# Side-chain swaps in a minibinder for a Streptomyces RICIN domain-containing protein

The target is a RICIN domain-containing protein from an unclassified Streptomyces.

Target sequence: MSGADVYAYALKNQNTNRCIDDSYGDGLHGVGCNGNAHQKFDFYHQSGDIWALRNQSTGRCIDDSYGDGLHGVGCNGNAHQQWEISYFSDGTSMFRNLSTNRCMDDSYGDGLHAVDCRYNNYQSFYFQ

Starting binder: MKEEEYRKIIREVVESGKPESYFQAKFILHVELRRNGFYDISKEEFDELLEEAVKLMEEKKKKR

In silico complex, binder last:
């Protein structure tokens, strides 16, 4: 039995229509949605609406820090890998990092990264 | 009415056994309503559906 609390969701950005993808070759990035394990995340409940997200292919957790930015790295349970999920009425969700207070964001100009939370479609994701 | 379909989805989610806590139910219900095409659910409607799901989860636990 897996240790995950919720299994196997891809995250598709509302602005770019790209999915979050992690691979050892390309790192954590936004790319066309393809349904494979590189784009599927298992969710581990921490507290309240706070979750850790582990990639099914790499086994890495989504992490944000000012030093390294938004990236995949070995799961360690600290605040850099803890994400508050806000659920919006249009069916999308926003992910805020508990350490940096930044949100996941995807755009064609800047790619997948973490920036100040803006409550816009660049920072809104569908679960797929 | 959409209400009947919402309640069917809630019952199916709870009966699956996947949600064991309020926050798991909140996550799963949010996702499953959207997967079934319900994109315009208000916060008030969602909160009512979630409350109903939690109640059903508690009833299921008592039968175990």
């Amino acid at each position: 039995m897996s240790g995950a609390d919720v299994y196997a969701y891809a995250l598709k950005n509302q602005n770019t229509n790209r999915c979050i993808d992690d691979s050892y070759g390309d790192g954590l990035h936004g790319v066309g949605c393809n349904g494979n394990a590189h784009q599927k995340f298992d969710f581990y409940h921490q507290s309240g609406d706070i979750w850790a997200l582990r990639n099914q292919s790499t086994g890495r957790c989504i992490d944000d820090s000012y030093g390294d930015g938004l990236h995949g790295v070995g799961c360690n349970g600290n605040a850099h890998q803890q994400w508050e999920i806000s659920y919006f009425s249009d069916g999308t969700s926003m992910f805020r990092n508990l350490s940096t207070n930044r949100c996941m964001d995807d755009s064609y100009g800047d790619g997948l990264h973490a920036v100040d939370c803006r409550y816009n479609n660049y920072q809104s994701f569908y679960f797929q | 009415m959409k209400e009947e379909e919402y309640r069917k989805i809630i019952r199916e989610v709870v009966e699956s056994g996947k949600p064991e806590s309020y926050f798991q139910a909140k996550f799963i219900l949010h996702v499953e309503l959207r997967r079934n095409g319900f994109y315009d659910i208000s916060k008030e409607e969602f909160d009512e559906l979630l409350e109903e799901a939690v109640k059903l989860m508690e009833e299921k636990k008592k039968k175990r």

All structures and outcomes here are computed predictions, with no measured affinities behind them.

## Phe23 to Trp and Arg34 to Ala

The binder's Phe23 rests against the target's His45, Gly48 and Asp49, while its Arg34 touches target Gly91 and hydrogen-bonds to the Ser89 backbone. With Trp and Ala in their places, computed binding goes up, and this candidate becomes the incumbent.

Trp23 keeps the same partners, and Ala34 retains only Gly91. Binder Tyr39 now meets target Asp90, and binder Gln24 moves its hydrogen bond from the side chain of target Asp5 to its backbone. The broader ring may cover its patch better, but either swap could be responsible.

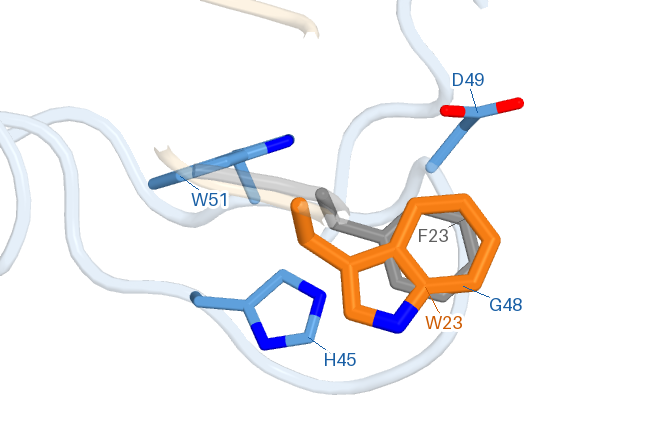
Phe23 to Trp beside target His45, Gly48 and Asp49, with the old side chain gray, the new one orange and target residues blue. Each close-up shows one of several predicted models, with close polar atoms joined by dashes; a bond that most other predictions lack is treated as absent in the text.

## Lys26 to Arg and Phe27 to Glu

Binder Lys26, which forms a salt bridge with target Asp49 and leans on Tyr87, becomes Arg. Binder Phe27, nestled among the target's Val6, Tyr9, Phe43, Trp51, Ile85 and Phe127, becomes Glu. The candidate ranks far lower.

No reliable binding position emerges. Arg preserves the positive charge, so suspicion falls on Glu27, whose carboxylate would be costly to bury among hydrophobic side chains.

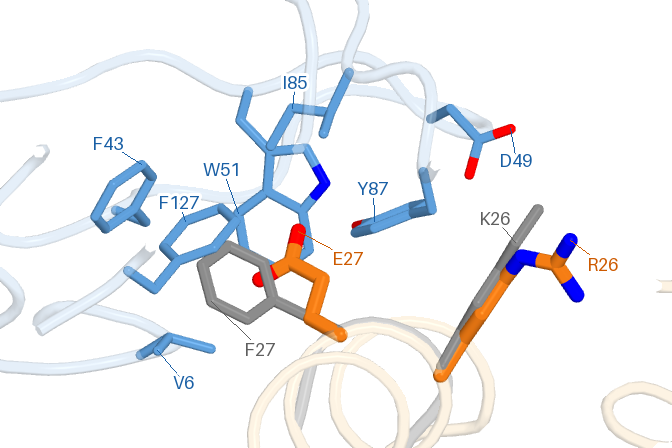
Lys26 to Arg and Phe27 to Glu, laid onto the earlier pose near target Asp49, Phe43 and Trp51.

## Phe27 to His and Ala34 to Leu

Here His replaces the binder's Phe27 in that hydrophobic pocket, and Leu replaces Ala34 beside target Gly91. The result is a much poorer predicted binder.

Its placement is uncertain. Histidine is aromatic but smaller and more polar, so it probably suits the pocket badly, though the larger Leu may contribute.

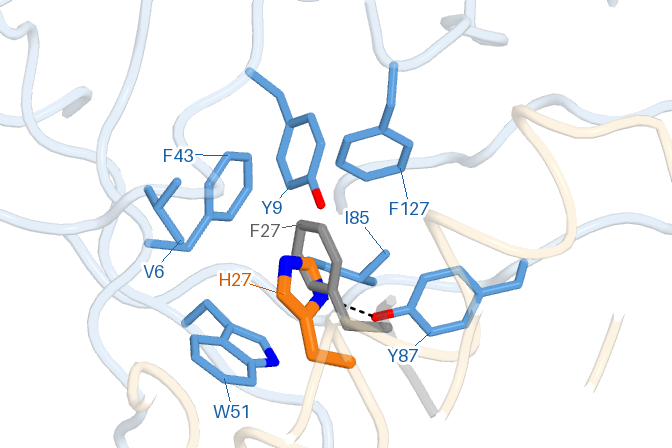
Phe27 to His among target Val6, Tyr9, Phe43, Trp51 and Phe127.

## Lys26 to Met and His30 to Ser

Met removes the charge that binder Lys26 offers target Asp49. Ser replaces binder His30, which in the incumbent lies against the target's Tyr87, Gly91 and Phe127 and hydrogen-bonds to Ser93 and the backbones of Gly91 and Thr92. Computed binding goes down sharply.

The binder sits differently, with Met26 against target Val6 and Tyr9 and Ser30 bonded to the Asp5 backbone. Losing both sets of polar interactions plausibly leaves too little to fix the original orientation.

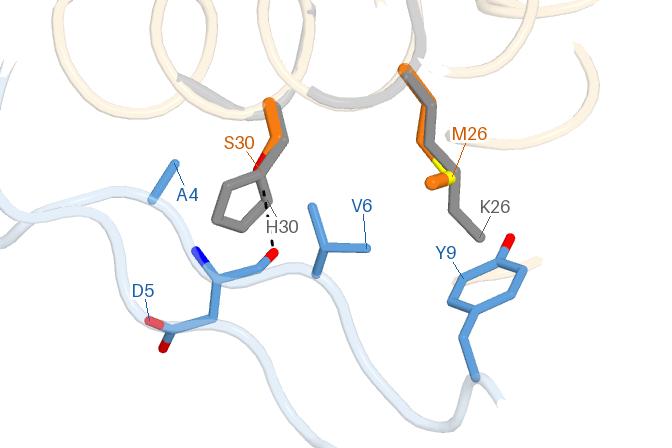
Lys26 to Met and His30 to Ser near target Asp5, Val6 and Tyr9, with the old binder laid onto the new pose.

## Lys26 to Glu and Asp40 to Glu

This candidate reverses the charge of binder Lys26, the partner of target Asp49, and lengthens binder Asp40, whose backbone hydrogen-bonds to that of target Ser89. It ranks far below the incumbent.

Glu26 puts a negative charge close to Asp49, binder Trp23 loses touch with that residue, and Glu40 only grazes Ser89. Repulsion in place of a salt bridge is the likeliest cause, with the lost backbone bond perhaps adding to it.

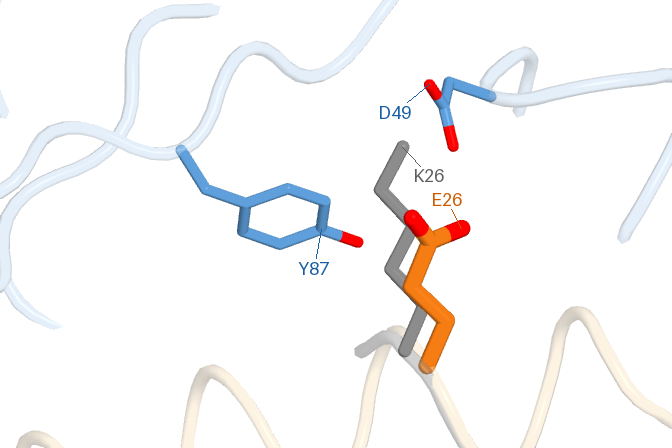
Lys26 to Glu near target Asp49 and Tyr87.

## Trp23 to Tyr and His30 to Gly

Binder Trp23, lying over target His45, Gly48 and Asp49, becomes Tyr, and His30, hydrogen-bonded to target Gly91, Thr92 and Ser93, becomes Gly. Computed binding goes down a long way.

Tyr23 keeps His45 and Gly48 but not Asp49, and Gly30 has no lasting hold on the target. Glycine removes the whole side chain and also tends to destabilize helices, which may compound the loss.

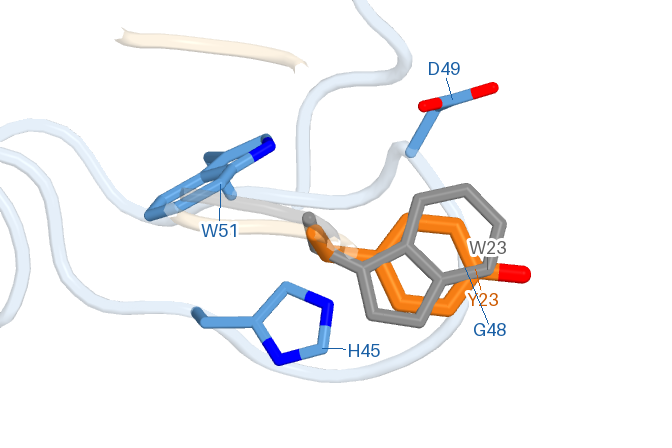
Trp23 to Tyr beside target His45, Gly48 and Asp49.

## Gln24 to Gly and Ile28 to Arg

The binder's Gln24 touches target Asp5 and hydrogen-bonds to its backbone, and Ile28 rests on target Val6. Swapped to Gly and Arg, they give a candidate that ranks about level with the incumbent, which stays.

Gly24 merely brushes target Trp51, Arg28 finds no consistent partner, and binder Pro19 now meets Asp5. The original contacts appear dispensable, although the new one may partly compensate.

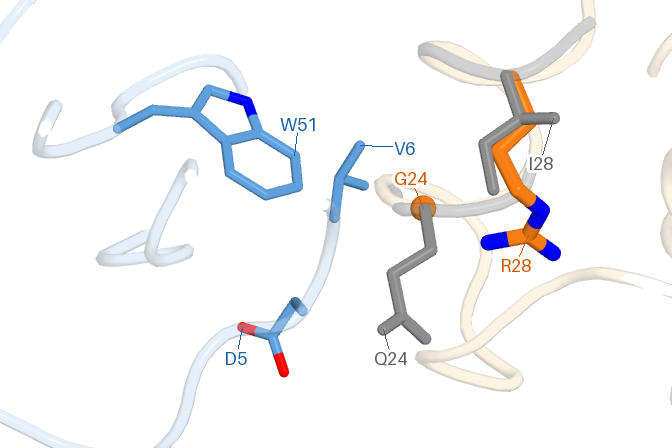
Gln24 to Gly and Ile28 to Arg near target Asp5, Val6 and Trp51.

## Trp23 to Tyr and His30 to Ala

Tyr again replaces binder Trp23 by target His45, while Ala now replaces His30 by target Tyr87 and Ser93. This is a poorer predicted binder than the incumbent.

Tyr23 keeps all of the tryptophan's partners, and binder Lys26 presses closer against target Asp49. Ala30 still touches Tyr87 but loses the hydrogen bonds. The milder fall than with Gly30, the only difference between those candidates, suggests that even a methyl group helps, through contact or helix stability.

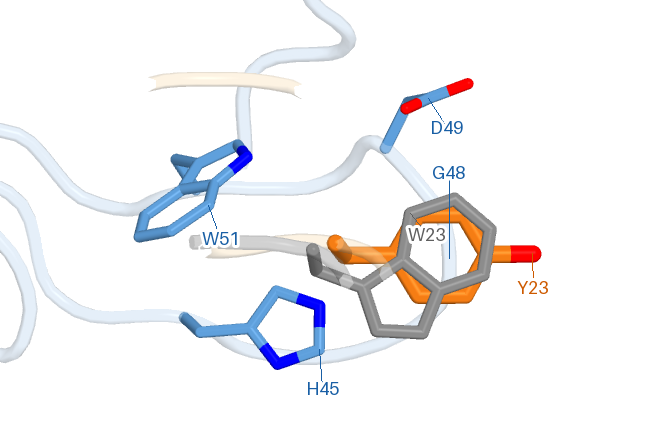
Trp23 to Tyr, with target His45, Gly48, Asp49 and Trp51 drawn.

## Trp23 to Glu and Ala34 to Tyr

Binder Trp23, over target His45, Gly48 and Asp49, becomes Glu, and Ala34, next to target Gly91, becomes Tyr. The pair ranks far lower.

The binder shifts. Glu23 retains only His45, while Tyr34 reaches target Tyr87, Gly91 and the Phe88 backbone. Binder Lys18 and Ile28 gain contacts around target Tyr7, but Lys26 loses Asp49 and Tyr87, and Gln24 loses its hydrogen bond. An acid near Asp49 or a rigid ring at position 34 could each displace the helix.

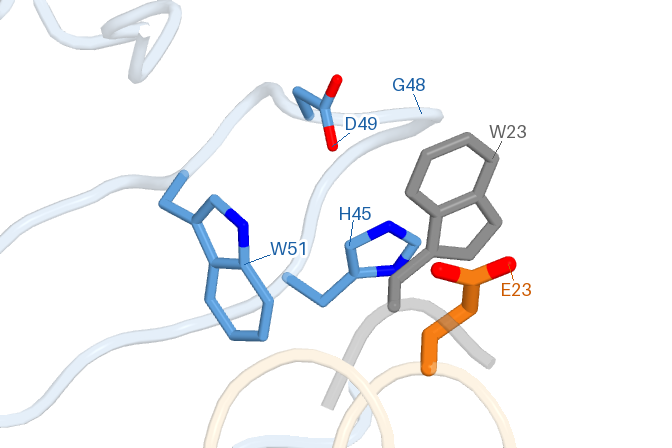
Trp23 to Glu near target His45, Gly48 and Asp49.

## Phe27 to Tyr and Glu32 to Asn

Tyr adds a hydroxyl to the binder's pocket-filling Phe27, and Asn replaces Glu32, which only skims target Tyr9. Computed binding goes down steeply.

The complex cannot be modelled with confidence. Since Glu32 contributes so little contact, the likelier explanation is that the pocket lacks room or a partner for the hydroxyl.

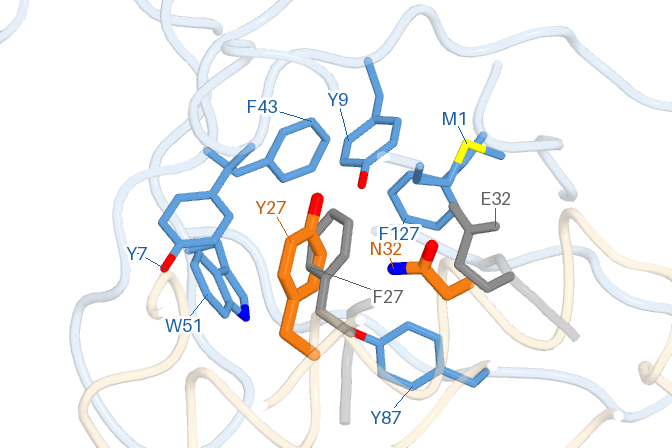
Phe27 to Tyr and Glu32 to Asn near target Tyr9, Phe43, Trp51 and Phe127.

## Phe27 to Asn and Asp40 to Ser

Asn takes the place of binder Phe27 in the pocket, and Ser that of Asp40, backbone-bonded to target Ser89. The candidate is a far poorer predicted binder.

No dependable arrangement is found. Ser could in principle make the same backbone bond, whereas a small polar amide would probably leave the pocket underfilled.

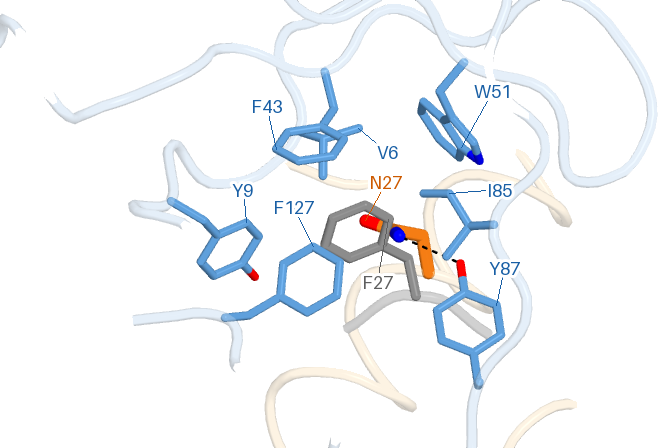
Phe27 to Asn among target Val6, Tyr9, Phe43, Trp51 and Ile85.

## Lys26 to Ile and Ala34 to Tyr

Binder Lys26, paired with target Asp49, becomes Ile, and Ala34, beside target Gly91, becomes Tyr. This combination falls far lower in the ranking.

Where it sits is unclear. Ile cannot form the salt bridge, and Tyr34 has already accompanied a displaced binder, so both swaps are suspect.

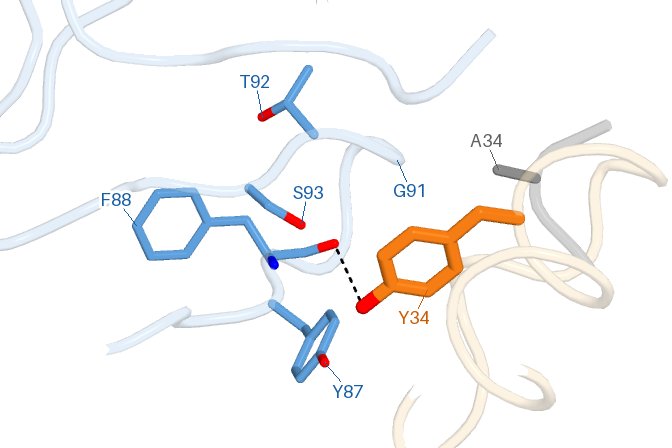
Ala34 to Tyr near target Tyr87, Phe88 and Gly91.

## His30 to Asp and Tyr39 to Thr

Asp replaces binder His30 between target Tyr87 and Phe127, and Thr replaces Tyr39, which touches target Asp90. Computed binding goes down heavily.

The model offers no trustworthy placement. A short, charged side chain probably cannot reproduce histidine's mix of ring contact and hydrogen bonding, though Thr39 may share the blame.

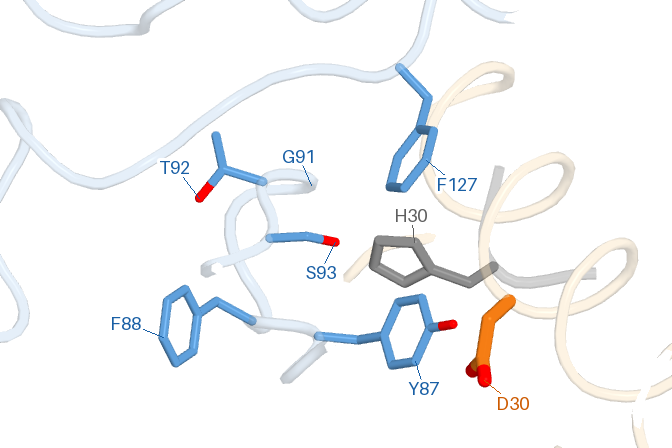
His30 to Asp near target Tyr87, Gly91, Thr92, Ser93 and Phe127.

## Phe27 to Glu and Glu32 to Lys

The binder's Phe27 in the pocket becomes Glu, this time with a charge reversal to Lys at Glu32, on the fringe of target Tyr9. The candidate ranks far lower.

Again the binding position is unresolved. Glu27 has now fared badly with different companion swaps, strengthening the inference that the pocket disfavors a charge.

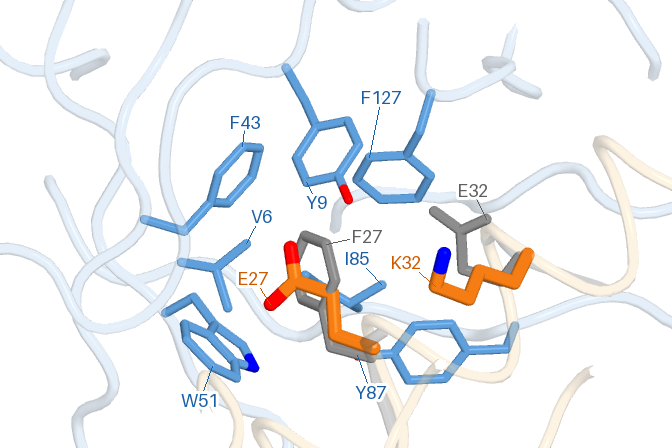
Phe27 to Glu and Glu32 to Lys, laid onto the earlier pose near target Tyr9, Phe43 and Trp51.

## Tyr39 to Asn and Lys43 to Pro

Binder Tyr39, a loop residue against target Asp90, becomes Asn. Lys43, in the third helix and without a regular target partner, becomes Pro. This is a better predicted binder and takes over as the incumbent.

Asn39 still meets Asp90, Pro43 stays clear of the target, and binder Ile41 gains a backbone-to-backbone hydrogen bond with target Ser89. Asn readily adopts turn shapes and Pro suits the start of a helix, so either may help position the loop.

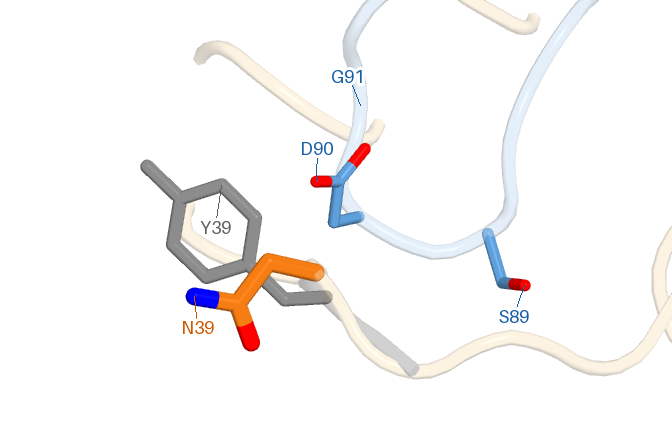
Tyr39 to Asn beside target Ser89, Asp90 and Gly91.

## Ile28 to Phe and Ile41 to Leu

Phe replaces binder Ile28 on target Val6, and Leu replaces Ile41, now backbone-bonded to target Ser89. Computed binding goes down.

Phe28 only grazes target Val6 and Tyr9, and Leu41 loses the backbone bond. Binder Gln24 gains target Trp51 and Phe27 gains Tyr87, but His30 loses Phe127. The bulkier ring may nudge the helix, or the loop may loosen.

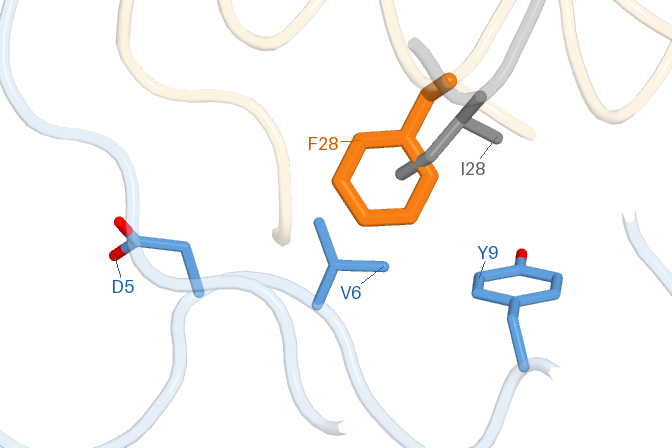
Ile28 to Phe near target Asp5, Val6 and Tyr9.

## Ile41 to Leu and Ser42 to Thr

Binder Ile41, bonded to target Ser89, again becomes Leu, while Ser42, which has no persistent target contact, becomes Thr. The candidate ranks lower.

Thr42 remains unengaged, and Leu41 once more only brushes Ser89. The repeated loss suggests that isoleucine's branching near the backbone favors the extended shape this hydrogen bond needs.

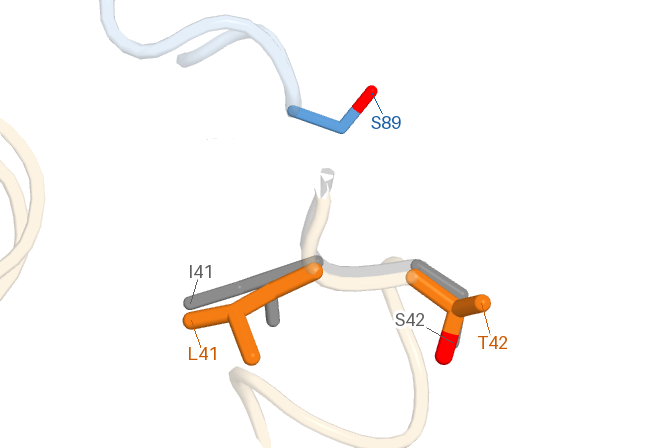
Ile41 to Leu and Ser42 to Thr near target Ser89.

## The final design and what the target asks for

The best design carries Phe23 to Trp, Arg34 to Ala, Tyr39 to Asn and Lys43 to Pro. It ranks far higher than the start, with a confidently modelled interface.

Final binder: MKEEEYRKIIREVVESGKPESYWQAKFILHVELARNGFNDISPEEFDELLEEAVKLMEEKKKKR

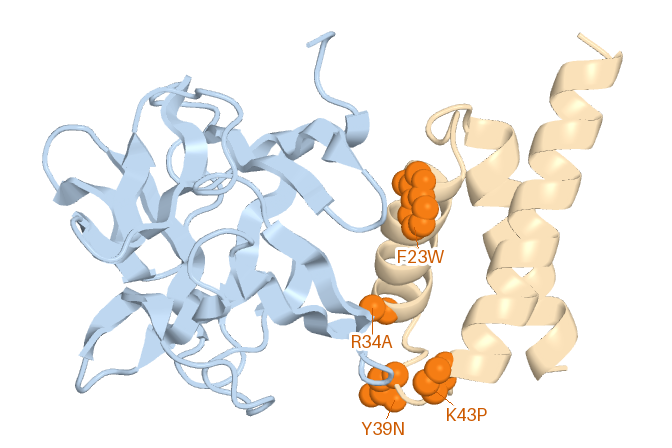
The final complex, target pale blue and binder pale orange, with side chains that differ from the start as orange spheres.

The predictions favor an interface carried by the binder's second helix, with Phe27 in the target's hydrophobic pocket, Lys26 paired with target Asp49, and His30 hydrogen-bonded to target Gly91, Thr92 and Ser93. Every candidate that changes one of these ranks lower, although each carries a second swap.

Around this core, they favor a large aromatic at binder position 23, a small residue at 34, and Asn39, Asp40, Ile41 and Pro43 presenting the loop backbone to target Ser89. Binder positions 24 and 28 seem more tolerant. The changes to avoid are polar groups at 27, acids facing target Asp49, small or acidic residues at 30, Tyr at 34 and Leu at 41.